# Changing a nanobody against a RelE/ParE family toxin

A tryptophan on a β-strand marks one edge of the site, beside helices bearing leucines, a histidine and several acidic side chains. The target is a RelE/ParE family toxin from a type II toxin-antitoxin system of Sphingomonas naphthae, and the binder is a nanobody. All structures and binding effects here are computational predictions, not laboratory measurements.

Target: MRIVWTGPAEADLGVTDDYWAQYSEESADAMLLRIHSAAAFLTGMPHAGQRLEDTAARKWTVRGTNYVLLYRVIGERLDILRVHHAAEDWRTFPE

Starting nanobody: DVQLQASGGGSVQAGGSLRLSCVASQNVSDFILVGWYRQVPGSQRERVALILDDVIFYAGSVEGRFTISRDNAKNSIYLQMNNLKPEDSAVYYCRAYALRSYWGQGTQVTVSS

A model of the two together, with the target as the first chain:
Amino acid sequence: MRIVWTGPAEADLGVTDDYWAQYSEESADAMLLRIHSAAAFLTGMPHAGQRLEDTAARKWTVRGTNYVLLYRVIGERLDILRVHHAAEDWRTFPE
Amino acid sequence: DVQLQASGGGSVQAGGSLRLSCVASQNVSDFILVGWYRQVPGSQRERVALILDDVIFYAGSVEGRFTISRDNAKNSIYLQMNNLKPEDSAVYYCRAYALRSYWGQGTQVTVSS
Repeated sequence: MRIVWTGPAEADLGVTDDYWAQYSEESADAMLLRIHSAAAFLTGMPHAGQRLEDTAARKWTVRGTNYVLLYRVIGERLDILRVHHAAEDWRTFPE
Repeated sequence: DVQLQASGGGSVQAGGSLRLSCVASQNVSDFILVGWYRQVPGSQRERVALILDDVIFYAGSVEGRFTISRDNAKNSIYLQMNNLKPEDSAVYYCRAYALRSYWGQGTQVTVSS
């Protein structure tokens, strides 16, 4: 199963990177790797996330962080739709 | 036991180009993160460019001028540096990450006015 970062998710990773880089490049790198590790875990357990009502999308909290992955499974692809920080305004997308 | 060998540094006039290479002792496709960092003496190491899976990040100061890539056939990670400026002068280090980080030994880039 292959991870696919959608355009919005890539932008979210950029925002995440910018936020943590103000503390250190090491912190930014570490957070990106933690987020990637959560996505990699989901490739082995694609239905572990909580399904969002009336969608094929699921959500998964990145352990030990305030980040949530929104994702869907399409065949052999795990599409990451958003990388959302729980303290941020989630109304930037429908749902 | 992974080893990274960085090369391609040198002296160049402002506006010039250099291509840095980093050869890995094992298949570069095995790394989830590869990148280039730079350090000027007395300063913190700065990330220049990063590939995480298929997602590429650049430092704002190099965006549009530098291009990171990897070549699985040559077990190599590259940094193409165009339109070089004196502020790009530094020791450049390659990095690869799987279960832990591996660092190259560094290659000096010196850009003169």

Numbering is sequential along each chain, with no antibody scheme. Initially, the binder's CDR2 lies across target Trp5, Leu13, Leu32 and His36, while its framework Arg47 and CDR3 Arg95 pair with target aspartates. Each step changes the reference, meaning the best design so far, and only improvements are carried forward.

## Step 1: Leucine 33 to arginine, leucine 52 to phenylalanine

These changes bring a predicted gain in complex formation and enter the reference. In CDR1, leucine touched only target Leu33, whereas arginine forms salt bridges with target Asp17, Glu25 and Asp29. In CDR2, Phe52 keeps target Leu32 and His36 and adds Leu13. The pose shifts, turning framework Tyr37 from target Asp29 to Glu25. Both charge pairing and fuller nonpolar packing may contribute.

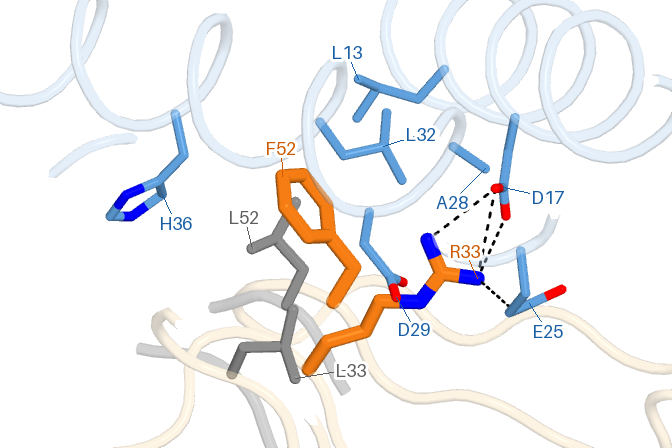
Leucine 33 to arginine and leucine 52 to phenylalanine near target Leu13, Asp17, Glu25, Asp29 and His36, with old side chains gray, new ones orange and target residues blue. In every panel, a dashed line is a polar contact in that particular model; a bond that most other predictions lack is treated as absent in the text.

## Step 2: Phenylalanine 52 to tyrosine, phenylalanine 57 to leucine

The computed verdict on this pair is strongly unfavorable, and no reliable pose emerges. Both CDR2 rings lay against target Leu13, with Phe57 also covering Gly14. Burying a hydroxyl or shrinking a side chain could spoil that fit.

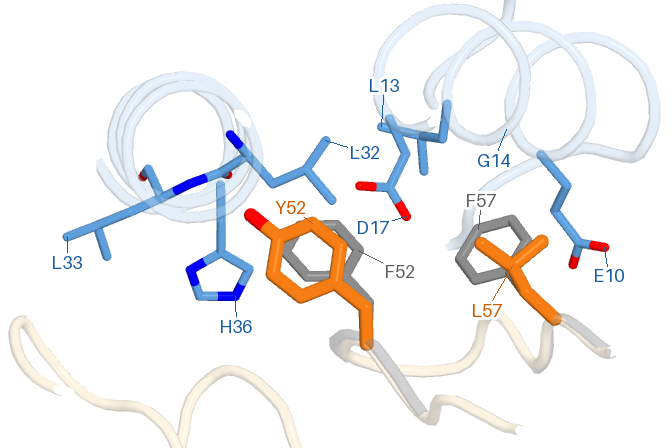
Phenylalanine 52 to tyrosine and phenylalanine 57 to leucine, overlaid on the earlier pose near target Leu13, Gly14 and Leu32.

## Step 3: Aspartate 53 to threonine, valine 55 to proline

After these CDR2 changes, predicted affinity falls far below the reference. Asp53 hydrogen-bonded to target Trp5 and touched His36, while Val55 met Trp5 and Glu10. Their replacements reach only Glu10, suggesting that releasing the tryptophan is costly.

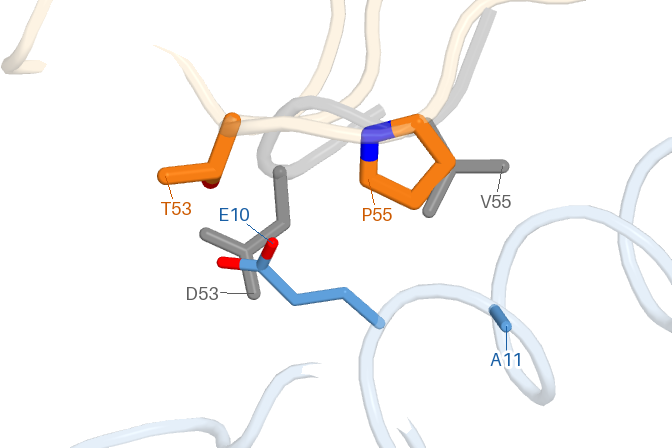
Aspartate 53 to threonine and valine 55 to proline near target Glu10 and Ala11, with the old binder overlaid on the new pose.

## Step 4: Arginine 33 to serine, serine 101 to leucine

In this variant, modelled recognition is much poorer, with no dependable pose. Serine cannot reproduce the salt bridges of Arg33, a likely cause, although CDR3 position 101, which grazed target Asp29, also changes.

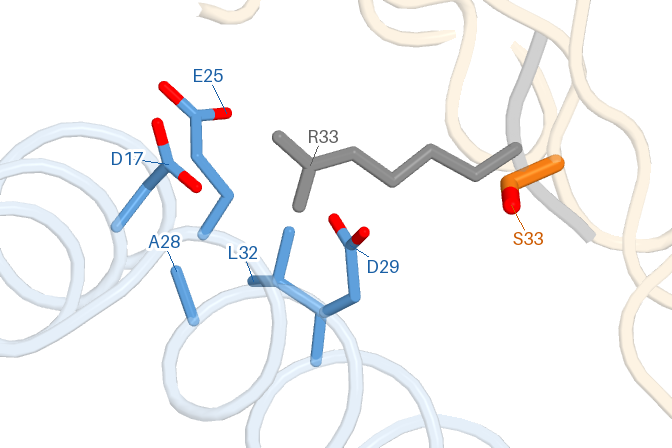
Arginine 33 to serine near target Asp17, Glu25 and Asp29.

## Step 5: Phenylalanine 52 to glycine

Gly52 causes a large predicted loss in complex formation and leaves the pose uncertain. Removing the ring probably opens a gap against target Leu13, Leu32 and His36, and may loosen CDR2.

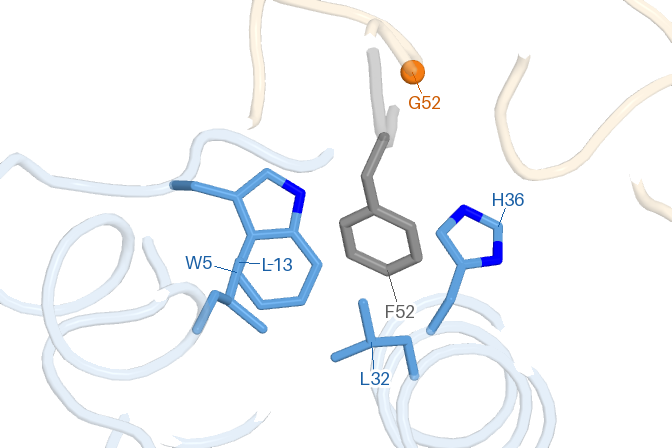
Phenylalanine 52 to glycine, overlaid on the earlier pose near target Trp5, Leu13, Leu32 and His36.

## Step 6: Leucine 99 to glutamate

The computed verdict on Glu99 is favorable, and it joins the reference. The CDR3 leucine only brushed target Leu33, and glutamate makes no lasting contact, so the contacts do not explain the gain.

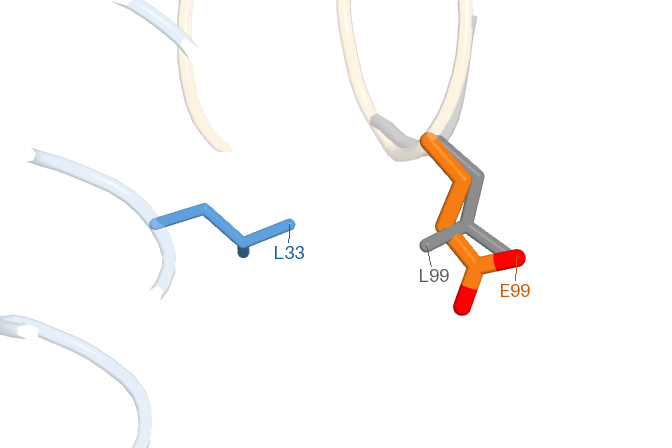
Leucine 99 to glutamate near target Leu33.

## Step 7: Arginine 33 to glutamine, phenylalanine 52 to leucine

With Gln33 and Leu52, predicted affinity drops far below the reference. Neutral glutamine trades salt bridges to target Asp17 and Asp29 for a hydrogen bond to the Asp29 backbone and contact with target Leu33. Leu52 misses target Leu13, and the pose shifts. Either change could be responsible.

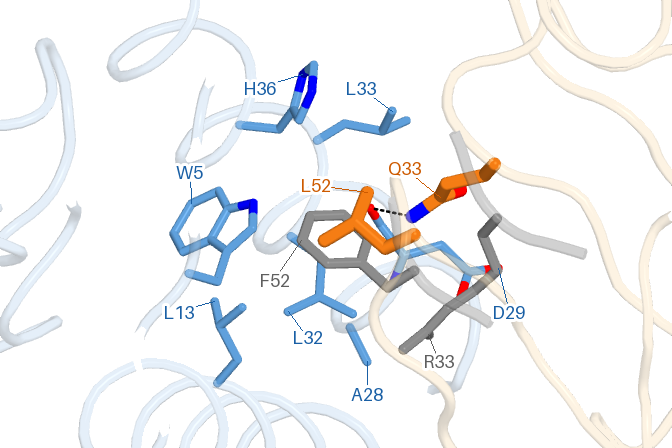
Arginine 33 to glutamine and phenylalanine 52 to leucine near target Leu13, Asp29, Leu32 and His36.

## Step 8: Aspartate 53 to proline, valine 55 to aspartate

Here modelled recognition is much poorer, and the binder has no convincing placement. Proline cannot supply the side-chain hydrogen bond to target Trp5, while Asp55 would put negative charge beside target Glu10.

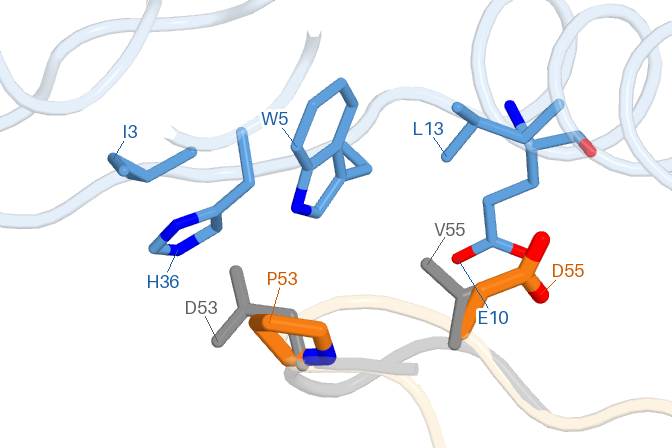
Aspartate 53 to proline and valine 55 to aspartate, overlaid on the earlier pose near target Trp5, Glu10 and His36.

## Step 9: Leucine 50 to isoleucine, phenylalanine 52 to leucine

The predicted consequence of this CDR2 pair is a large loss, without a trustworthy pose. Leu50 only skimmed target Asp17 and Glu25, making removal of the well-packed Phe52 ring the likelier, though unproven, cause.

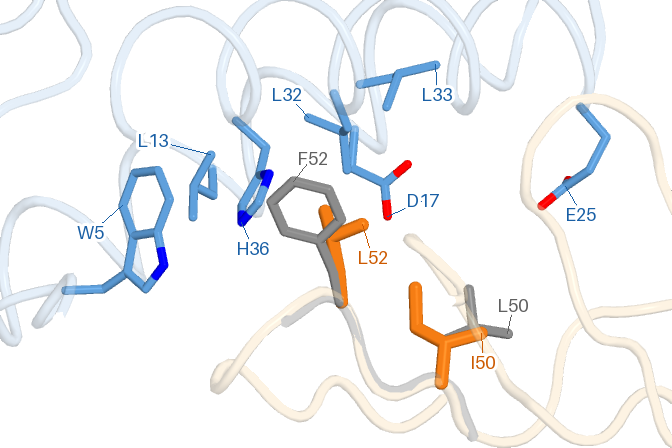
Leucine 50 to isoleucine and phenylalanine 52 to leucine, overlaid on the earlier pose near target Leu13, Asp17, Glu25 and Leu32.

## Step 10: Phenylalanines 52 and 57 to leucine

The computed verdict on the paired leucines is strongly unfavorable, and the pose is unresolved. Leucine remains nonpolar, so the surface around target Leu13 may need the size or flatness of a ring.

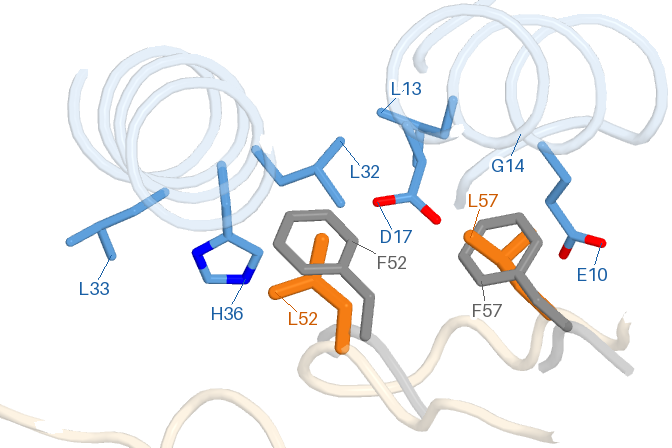
Phenylalanines 52 and 57 to leucine near target Leu13, Gly14, Leu32 and His36.

## Step 11: Tyrosine 97 to glycine

With Gly97, predicted affinity is far lower than the reference's. The CDR3 tyrosine rested against target Asp29, and glycine makes no stable contact. Binder Arg33 also loses target Asp17, while Tyr37 and Arg95 lose Glu25, suggesting that this position supports neighboring interactions.

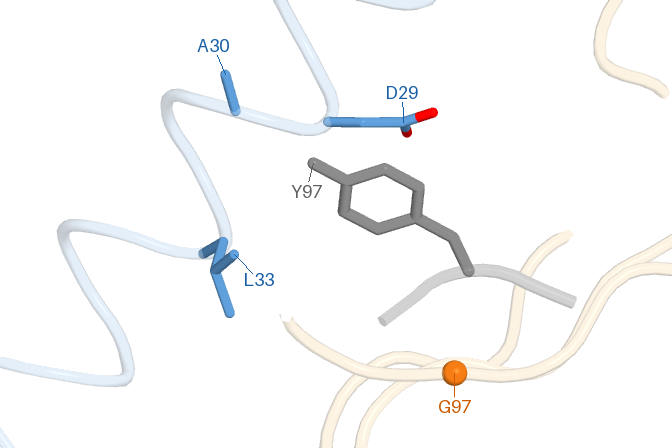
Tyrosine 97 to glycine near target Asp29, Ala30 and Leu33.

## Step 12: Tyrosine 97 to lysine

In the Lys97 variant, modelled recognition is much weaker, with no credible pose. Lysine could pair with target Asp29, but binder Arg33 and Arg95 already do so. Another flexible cation may be a poor substitute for a ring.

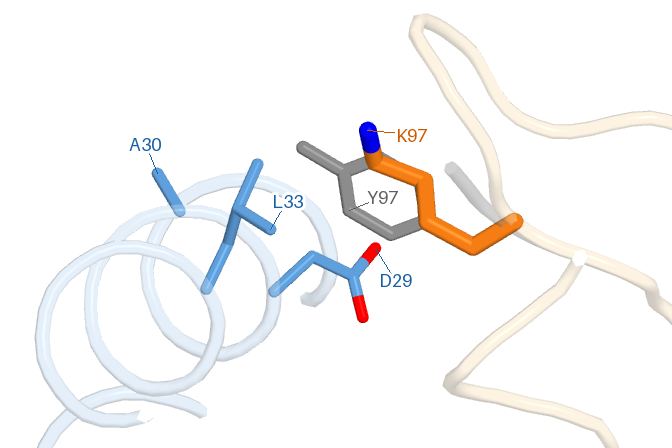
Tyrosine 97 to lysine, overlaid on the earlier pose near target Asp29, Ala30 and Leu33.

## Step 13: Isoleucine 32 to valine, tyrosine 97 to arginine

Together these changes bring a large predicted loss and an uncertain pose. Arg97 may crowd positive charges as lysine might, while valine shortens the CDR1 side chain that met target His36.

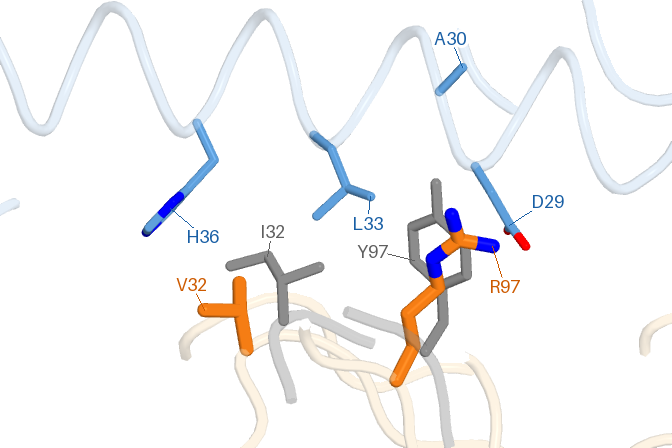
Isoleucine 32 to valine and tyrosine 97 to arginine near target Asp29, Leu33 and His36.

## Step 14: Leucine 50 to phenylalanine

The computed verdict on Phe50 is about neutral, so the reference stands. Leucine scarcely reached target Asp17 and Glu25, and the ring finds no steady partner, consistent with a peripheral position.

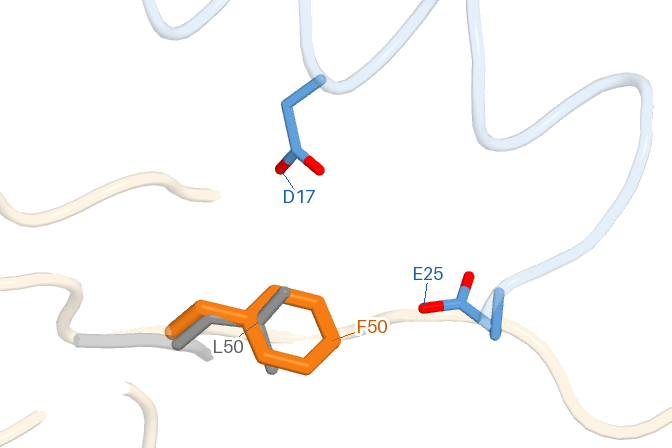
Leucine 50 to phenylalanine near target Asp17 and Glu25.

## Step 15: Arginine 33 to leucine

Restoring leucine leaves predicted affinity far below the reference. It touches target Asp29 but cannot form salt bridges, and binder Tyr37, Arg47 and Arg95 lose their polar links to target Glu25. This single change isolates the importance of Arg33, which appears to organize the charged interface.

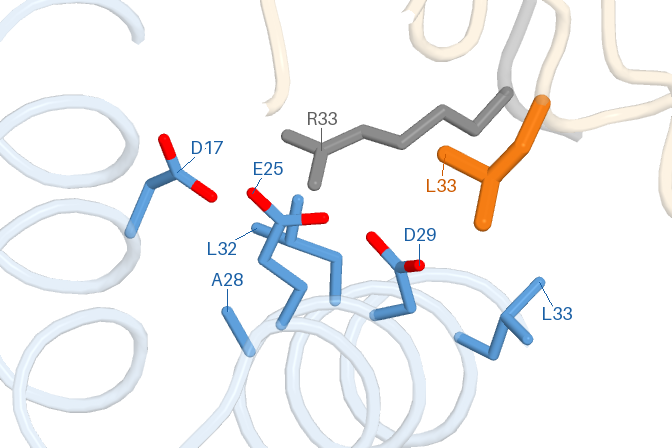
Arginine 33 to leucine near target Asp17, Glu25 and Asp29.

## Step 16: Arginine 95 to asparagine, alanine 98 to valine

In this CDR3 variant, modelled recognition is much poorer, and no pose is well supported. Short, neutral asparagine cannot replace the salt bridges to target Glu25 and Asp29. Valine also adds bulk where Ala98 grazed target Leu33.

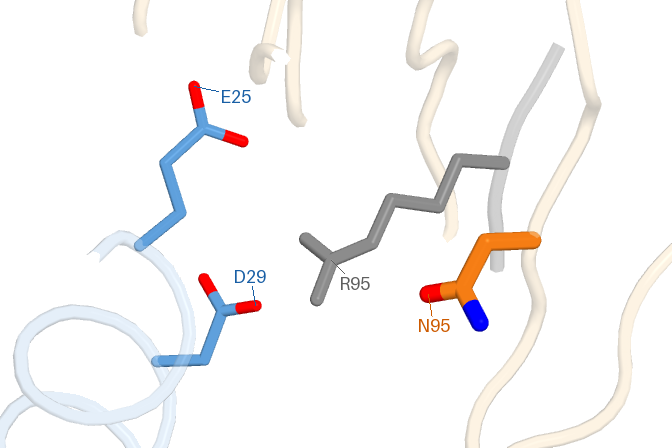
Arginine 95 to asparagine near target Glu25 and Asp29.

## Step 17: Arginine 33 to tyrosine

Tyr33 produces a large predicted loss in complex formation, without a reliable pose. It is big and can hydrogen-bond, so the missing positive charge between target Asp17 and Asp29 is the likely problem.

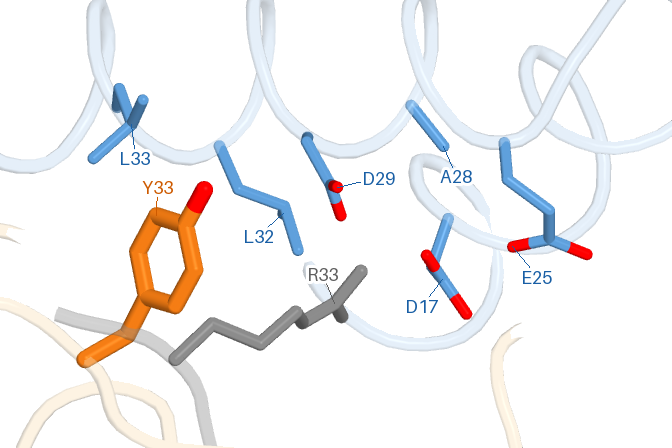
Arginine 33 to tyrosine near target Asp17, Glu25 and Asp29.

## Step 18: Tyrosine 97 to proline, arginine 100 to isoleucine

The computed verdict on this pair is favorable, and both changes enter the reference. Proline keeps contact with target Asp29, and Ile100 brushes target Glu26 where arginine had no steady partner. Binder Arg33 gains a hydrogen bond to the target's Glu25 backbone and contacts with Ala28 and Leu32, although Arg47 and Arg95 lose their salt bridges to Glu25. Proline may stiffen CDR3, but neither change can be credited alone.

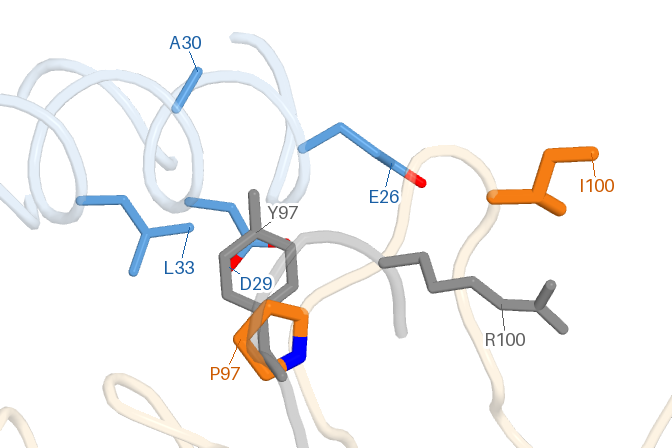
Tyrosine 97 to proline and arginine 100 to isoleucine near target Glu26, Asp29 and Leu33.

## The resulting design

The best design carries Arg33, Phe52, Pro97, Glu99 and Ile100. It is predicted to bind far better than the starting nanobody, with a confidently modelled interface.

Final nanobody: DVQLQASGGGSVQAGGSLRLSCVASQNVSDFIRVGWYRQVPGSQRERVALIFDDVIFYAGSVEGRFTISRDNAKNSIYLQMNNLKPEDSAVYYCRAPAEISYWGQGTQVTVSS

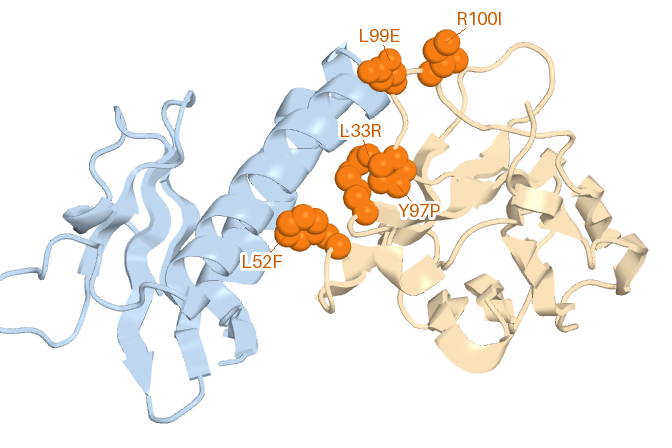
The final complex, with the target pale blue, the binder pale orange and side chains that differ from the start as orange spheres.

## What this target wants

The predictions favor positive charge facing target Asp17, Glu25 and Asp29. Binder Arg33 is central, flanked by Arg47 and Arg95, with Tyr37 hydrogen-bonding to Glu25. They also favor phenylalanines at binder positions 52 and 57 over the surface around target Leu13, with Asp53 and Val55 holding target Trp5. The evidence for positions 53, 55, 57 and 95 comes only from paired changes.

At binder position 97, a ring against target Asp29 is preferred, either tyrosine or, alongside Ile100, proline. Position 99 favors glutamate over leucine for unclear reasons, and position 50 tolerates phenylalanine. The predictions argue against a neutral residue at 33, smaller side chains at 52, and glycine or added positive charge at 97.